# Changing a minibinder against chorismate mutase

The target is chorismate mutase from Sphingomonas: MLMLPATAANAAATIDAATPIRVMHTRYEAAMSAANALDEAKLELGDSPADRQRETRYEEAMEAADAEGDALRTAIFYQVPTTWTDALILQYHITVAHGLHTPGKEPPHEAAALTTAIDTLFDFIATEVNVDHEAIGDRFKAATMRVWNRRRFRTAELEG

The starting binder is: MPSEEEVERLKRRFKRRAYDVFKEVIEALERSGDRDPELAKRLTLELWRKTTELAEELREALER

Predicted complex (target, then binder):
């Protein structure tokens, strides 16, 4: 972190993360980084009984970090973005939730949160874009529905 | 069907790749510094396109 005011514009952009979405996302990044570090540490383990015990402890810590990240994503889904950085964070989490959902097994509260987040992101973009809100809204909403509606992704692109 | 271990590896890899794409895009936005609405719009659409492709790739891998 810079202790000097040499790049005020860059520092302002970096430090301008006081929004609820940025606060929650920072905690999410810490959880993800911890889980990734443990996952990498597992690669150094051998087959000894001590290493098997250590692997179990690592896996338990990774599960806890993943659960924290999932809870933070759900909380982020109910926030309203107030900056373009917020909107991009929200979009990142929408994409991850879509990719992680198991067909037909999504918890209802996660599906509801995801739907809320998609509508909220659409509203932010439509509000912030000053030209042709309707046309941009339609294109963005269609792309969002394609991600959410997995039937379009299953139909024509079979690999032999 | 992939095992539970394979599913967890695929999901973690997906989360890492999605994060990298997001970080690249947000850093480009922060470098602009001029608060260019057209740049923000382009970056949002580009992120959507790239990360949607990653999500589809993961889903296909999980369904094999």
């Amino acid at each position: 972190m810079l202790m000097l005011p040499a790049t005020a514009a860059n520092a302002a952009a970096t430090i301008d993360a006081a929004t609820p979405i940025r606060v929650m996302h920072t905690r999410y990044e810490a959880a993800m980084s911890a889980a990734n570090a443990l996952d990498e540490a597992k690669l150094e383990l051998g087959d000894s009984p001590a290493d098997r015990q250590r692997e179990t402890r690592y896996e338990e810590a990774m599960e806890a970090a993943d659960a924290e990240g999932d809870a933070l994503r759900t909380a982020i889904f109910y926030q309203v973005p107030t900056t373009w950085t917020d909107a991009l964070i929200l979009q990142y989490h929408i994409t991850v939730a879509h990719g992680l959902h198991t067909p037909g097994k999504e918890p209802p509260h996660e599906a509801a949160a995801l739907t809320t987040a998609i509508d909220t992101l659409f509203d932010f973009i439509a509000t912030e874009v000053n030209v042709d809100h309707e046309a941009i809204g339609d294109r963005f909403k269609a792309a969002t529905m394609r991600v959410w509606n997995r039937r379009r992704f299953r139909t024509a692109e079979l690999e032999g | 069907m992939p095992s539970e271990e394979e599913v967890e590896r695929l999901k973690r890899r997906f989360k890492r790749r999605a994060y990298d794409v997001f970080k690249e895009v947000i850093e480009a936005l922060e470098r602009s510094g001029d608060r260019d609405p057209e740049l923000a719009k382009r970056l949002t659409l580009e992120l959507w396109r790239k990360t949607t492709e990653l999500a589809e790739e993961l889903r296909e891998a999980l369904e094999r």

All structures and effects described here are computed predictions, not measurements.

## 1. F14I/A40Q

Under F14I/A40Q, predicted binding to the target is worse. In the starting binder, Phe14 on helix 1 rests against target Val96 and Gly99, while Ala40 on helix 2 sits against target Trp84. The variant cannot be placed reliably, so its contacts are unknown. Losing the broad ring could hurt, as could putting a longer, polar side chain beside the tryptophan.

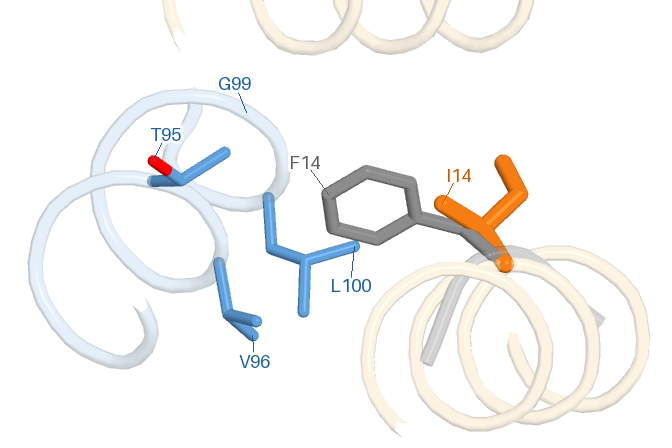
F14I with target Thr95, Val96, Gly99 and Leu100, showing the old side chain in gray, the new one in orange and target residues in blue. Dashes in these pictures mark polar contacts in a single prediction; some don't hold up in repeat predictions, and the text doesn't count them.

## 2. K15R/L62Y

K15R/L62Y leaves the binder's modelled hold looser than that of the incumbent, still the starting design. Binder Lys15 lies along target Val96 and Leu100, presumably using its hydrocarbon stem, and binder Leu62 only grazes target Gly99. Both replacements are bulkier, but without a trustworthy pose I can't assign the loss to either.

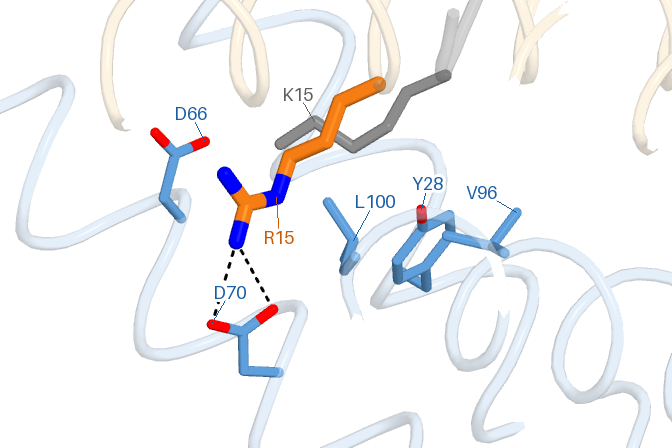
K15R with target Tyr28, Asp66, Asp70, Val96 and Leu100.

## 3. A55I

Predicted binding after A55I: greatly improved. Ala55 on binder helix 2 hardly reaches target Thr95, His98 and Gly99, whereas isoleucine settles against them, probably filling the room left by glycine's lack of a side chain.

Elsewhere, binder Ile26 gains target Ile89, and binder Glu30 meets target Thr85 and forms a salt bridge with target Arg22. Some contacts go, including the hydrogen bond from binder Thr51 to target Thr95. This variant becomes the incumbent.

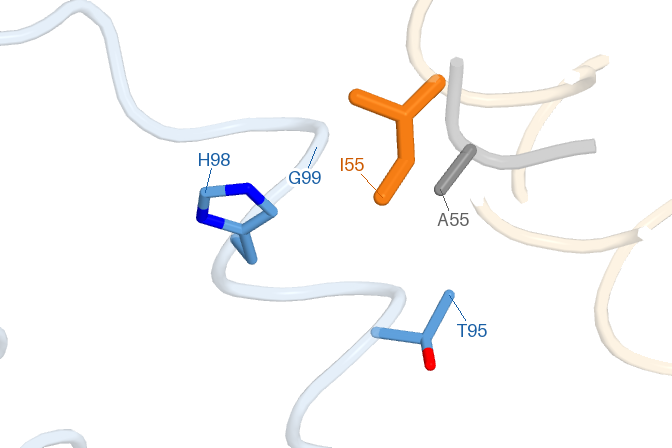
A55I with target Thr95, His98 and Gly99.

## 4. F14K/L29F

So here's the deal with F14K/L29F: it is predicted to bind far worse. In the incumbent, Phe14 covers target Thr95, Val96, Gly99 and Leu100, and binder Leu29 nestles against target Trp84 and Leu88. No dependable pose emerges for the variant. A charge on a largely nonpolar patch is a plausible cause, but so is crowding from the new ring.

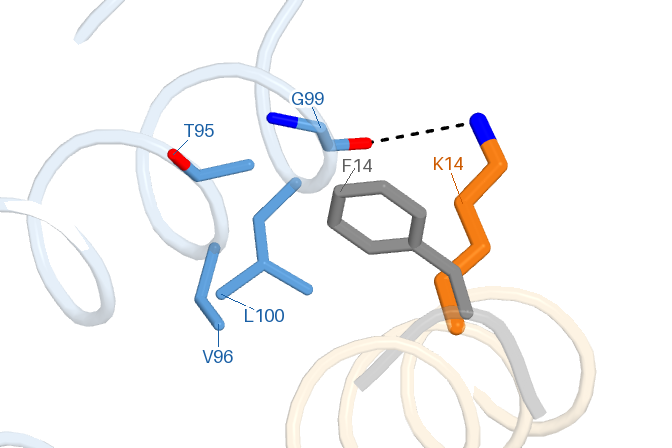
F14K with target Thr95, Val96, Gly99 and Leu100.

## 5. T52S

Under T52S, computed binding is essentially unaffected. Thr52 on binder helix 2 has no consistent partner, while serine makes a backbone hydrogen bond with target Arg151. Binder Arg16 also picks up target Met32, and binder Ile55 lets go of target Thr95. These gains and losses may simply cancel, and the incumbent keeps threonine.

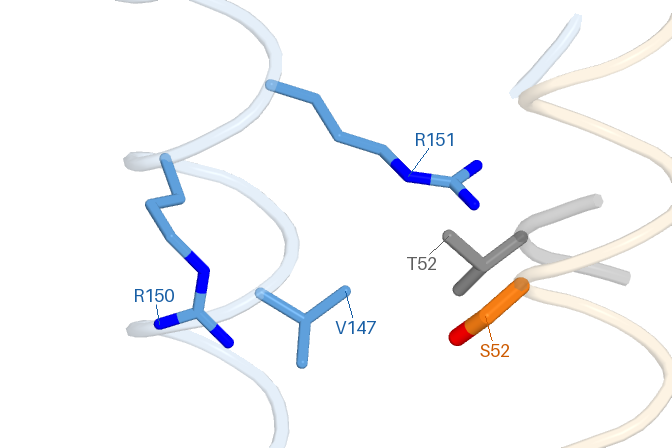
T52S with target Val147, Arg150 and Arg151.

## 6. E30L

E30L leaves the predicted hold much looser than the incumbent's. Glu30 on binder helix 1 pairs with the charge of target Arg22 and touches target Thr85. Leucine still reaches both but cannot form the salt bridge, and the hydrogen bond from binder Tyr19 to target Glu29 also disappears. Nonpolar contact seems a poor substitute for these polar interactions.

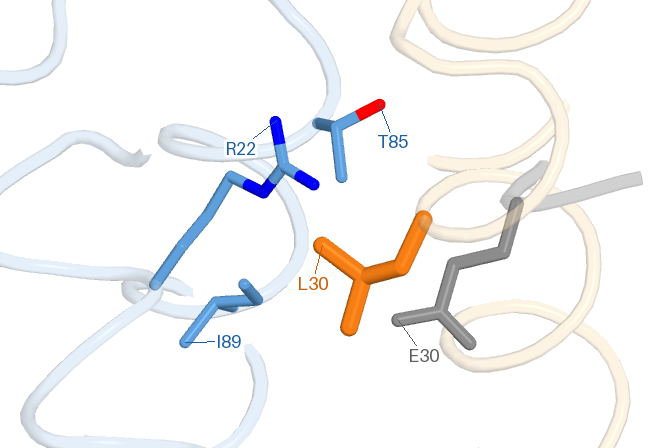
E30L with target Arg22, Thr85 and Ile89, the old binder superimposed on the new pose.

## 7. Y19D/I26V

Expected binding after Y19D/I26V: sharply reduced. Binder Tyr19 hydrogen-bonds to target Glu29 and lies against target Met32 and Tyr92, while binder Ile26 contacts target Leu88 and Ile89. The variant's placement is too uncertain to read. Aspartate removes the ring and would bring a negative charge near a glutamate, which looks costly, though the shorter valine may contribute.

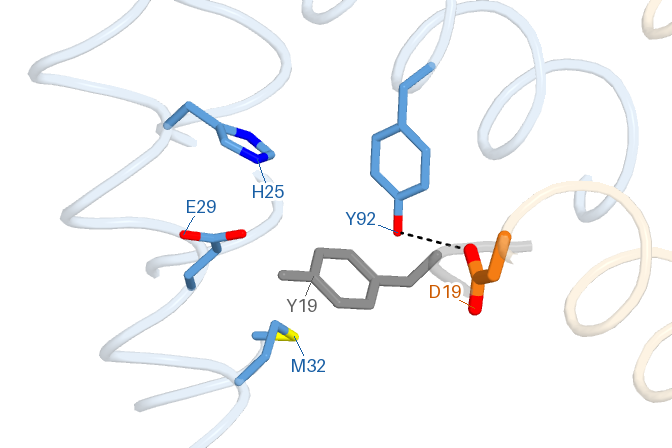
Y19D with target His25, Glu29, Met32 and Tyr92.

## 8. K41R

Here's the deal with K41R: it is modelled to bind about the same. Lys41 on binder helix 2 touches target Val129, and arginine keeps that contact while extending to target Trp84. Both are long, positively charged side chains, and the extra reach apparently buys little. Lysine stays in the incumbent.

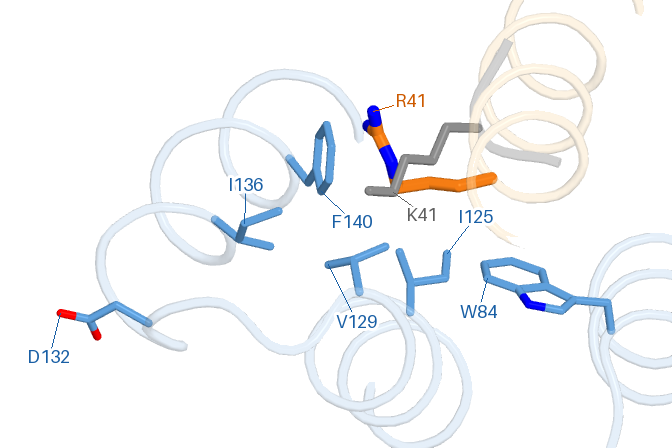
K41R with target Trp84, Ile125, Val129, Asp132, Ile136 and Phe140.

## 9. Y19H/L58A

Under Y19H/L58A, binding is predicted to be worse. Histidine at binder position 19 preserves tyrosine's hydrogen bond to target Glu29 and its packing with target Met32 and Tyr92. On helix 2, trimming Leu58 to alanine nearly removes its contact with target Gly99, and binder Leu29 also loses target Leu88. Thinner packing is a reasonable explanation, but either smaller side chain could be responsible.

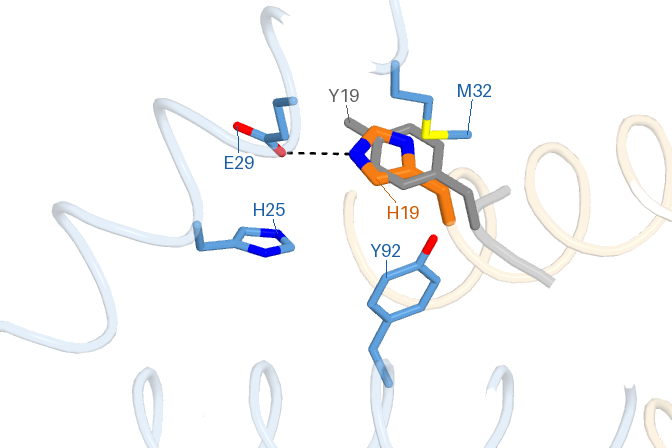
Y19H with target His25, Glu29, Met32 and Tyr92.

## 10. A18V/E53P

A18V/E53P leaves the computed hold much tighter than the incumbent's. Ala18 on binder helix 1 touches only target Tyr92, while valine also reaches target Thr95 and Val96. Binder Leu47 gains target Leu88, although binder Phe14 and Ile55 give up some contact.

Binder position 53 has no stable target contact before or after, and proline usually strains a helix. Better filling by valine is the tempting explanation, but neither change is tested alone. Both carry forward.

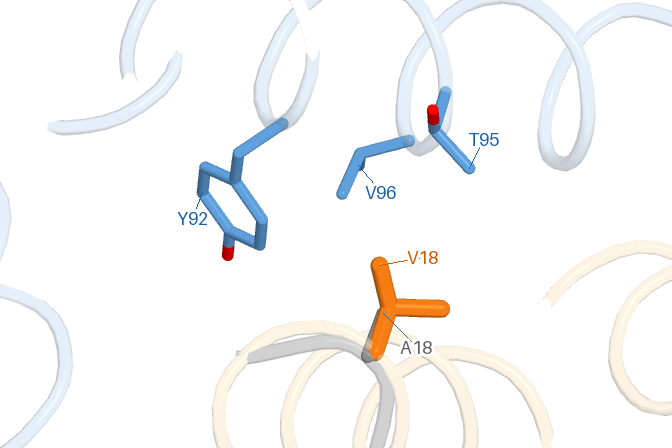
A18V with target Tyr92, Thr95 and Val96.

## 11. F14A/L29I

Modelled binding after F14A/L29I: greatly reduced. Binder Phe14 spans target Val96, Gly99 and Leu100, and alanine holds none of them steadily. Binder Leu29 presses on target Trp84 and Leu88, whereas isoleucine merely brushes target Thr85 and Leu88.

The binder also shifts, with its Lys41 and Thr44 meeting target Trp84 as its Lys11 and Lys15 leave target Leu100. This suggests that helix 1 has lost its anchoring, through either change or both.

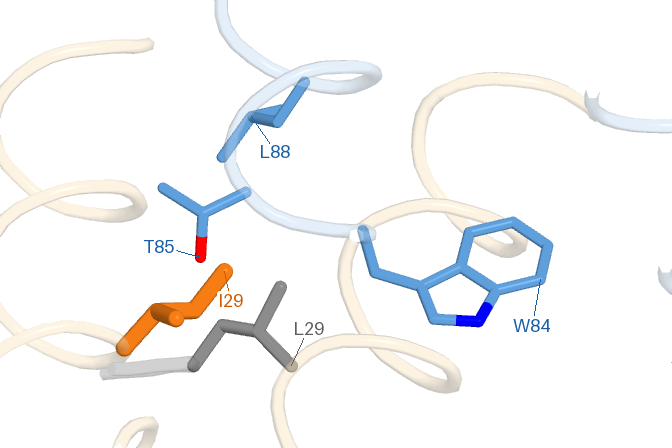
L29I with target Trp84, Thr85 and Leu88.

## 12. I55L

The deal with I55L is that predicted binding gets far worse. In this incumbent, Ile55 sits on target Gly99, but leucine contacts target Thr95 and His98 instead. Binder Leu45 loses target Phe140 and binder Leu47 loses target Leu88, despite new contacts from binder Asp34 and Leu58. The two side chains are isomers, so the position of the branch probably affects how helix 2 seats.

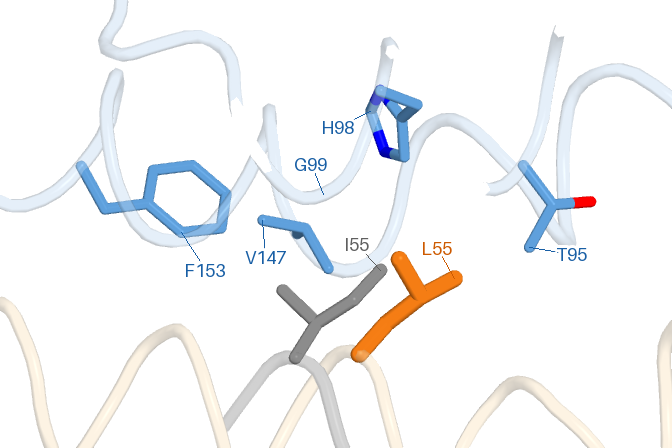
I55L with target Thr95, His98, Gly99, Val147 and Phe153.

## 13. I26T/L58N

Under I26T/L58N, expected binding is much worse. Binder Ile26 lies against target Leu88 and Ile89, and threonine retains only Leu88. Binder Leu58 skims target Gly99 and Leu100, while asparagine hydrogen-bonds to the Gly99 backbone. Both changes trade a greasy side chain for a polar one, and the new bond may not repay the lost packing and the cost of shedding water.

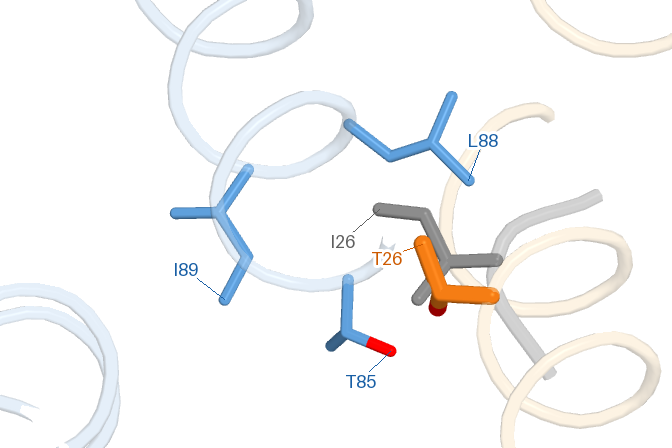
I26T with target Thr85, Leu88 and Ile89.

## 14. R12I

R12I leaves the binder's predicted grip far looser than the incumbent's. Arg12 on helix 1 runs alongside target Asp39 and forms a salt bridge with target Asp66. Isoleucine, shorter and uncharged, finds no lasting partner. A new hydrogen bond from binder Arg16 to target Asn36 does not compensate, suggesting that this acidic patch needs a long, positive side chain.

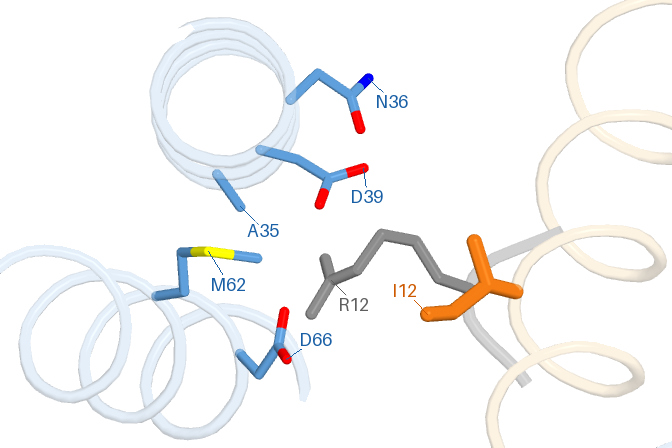
R12I with target Ala35, Asn36, Asp39, Met62 and Asp66.

## 15. L47F/E56K

Computed binding after L47F/E56K: improved. Leu47 on binder helix 2 contacts target Leu88, whereas phenylalanine spreads across target Gln91, Tyr92 and Thr95. Binder Phe22 exchanges target Gln91 and Thr95 for His25 and Ile89, and binder Val25 picks up target Leu88.

Binder position 56 makes no persistent contact either way. The ring is thus the more visible explanation, though the charge reversal could act at a distance. Both changes join the incumbent.

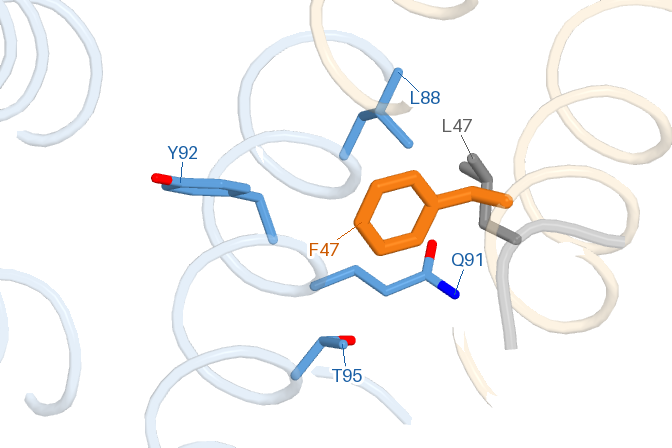
L47F with target Leu88, Gln91, Tyr92 and Thr95.

## 16. K15R

So here's the deal with K15R on its own: it is predicted to bind worse, and lysine stays. Either side chain at binder position 15 lies against target Val96 and Leu100, so the contacts don't explain the drop. The direction agrees with variant 2, which included the same change.

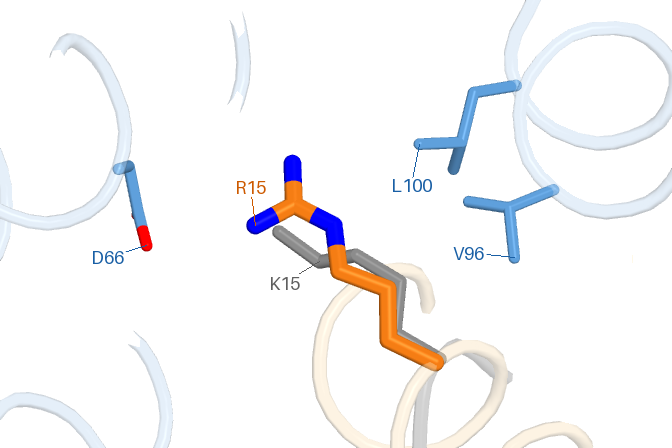
K15R with target Asp66, Val96 and Leu100.

## What this target wants from a binder

The best design is variant 15, which carries A18V/L47F/E53P/A55I/E56K and is predicted to bind far better than the start, with a confidently modelled interface.

Its sequence is: MPSEEEVERLKRRFKRRVYDVFKEVIEALERSGDRDPELAKRLTLEFWRKTTPLIKELREALER

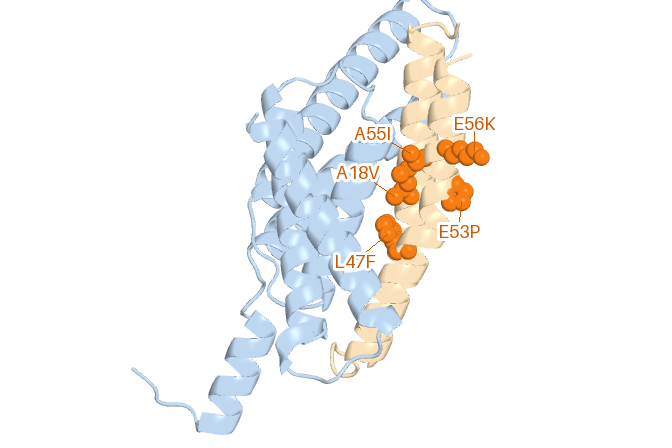
The whole final complex, with the target in pale blue, the binder in pale orange and side chains that differ from the start as orange spheres.

The predictions favor close nonpolar packing along the target helix from Trp84 to Leu100. The clearest case is binder Ile55 against target Gly99, where both alanine and leucine fare far worse. Binder Val18 and Phe47 pack around target Tyr92, though each arrived with a second change. Keeping binder Phe14, Ile26 and Leu29 also looks preferable, again on evidence from paired changes.

Around that core, the predictions favor matched polar partners: binder Arg12 for target Asp66, and binder Tyr19, with its ring and hydroxyl, for target Glu29 and Met32. Binder Glu30 is strongly preferred to leucine where tested, although its salt bridge to target Arg22 is not among the final contacts.

For predicted binding, avoid replacing salt-bridging residues with hydrophobic ones, or making the core smaller or more polar. Even conservative changes such as I55L and K15R deserve caution, and an added contact at binder position 41 or 52 need not bring any gain.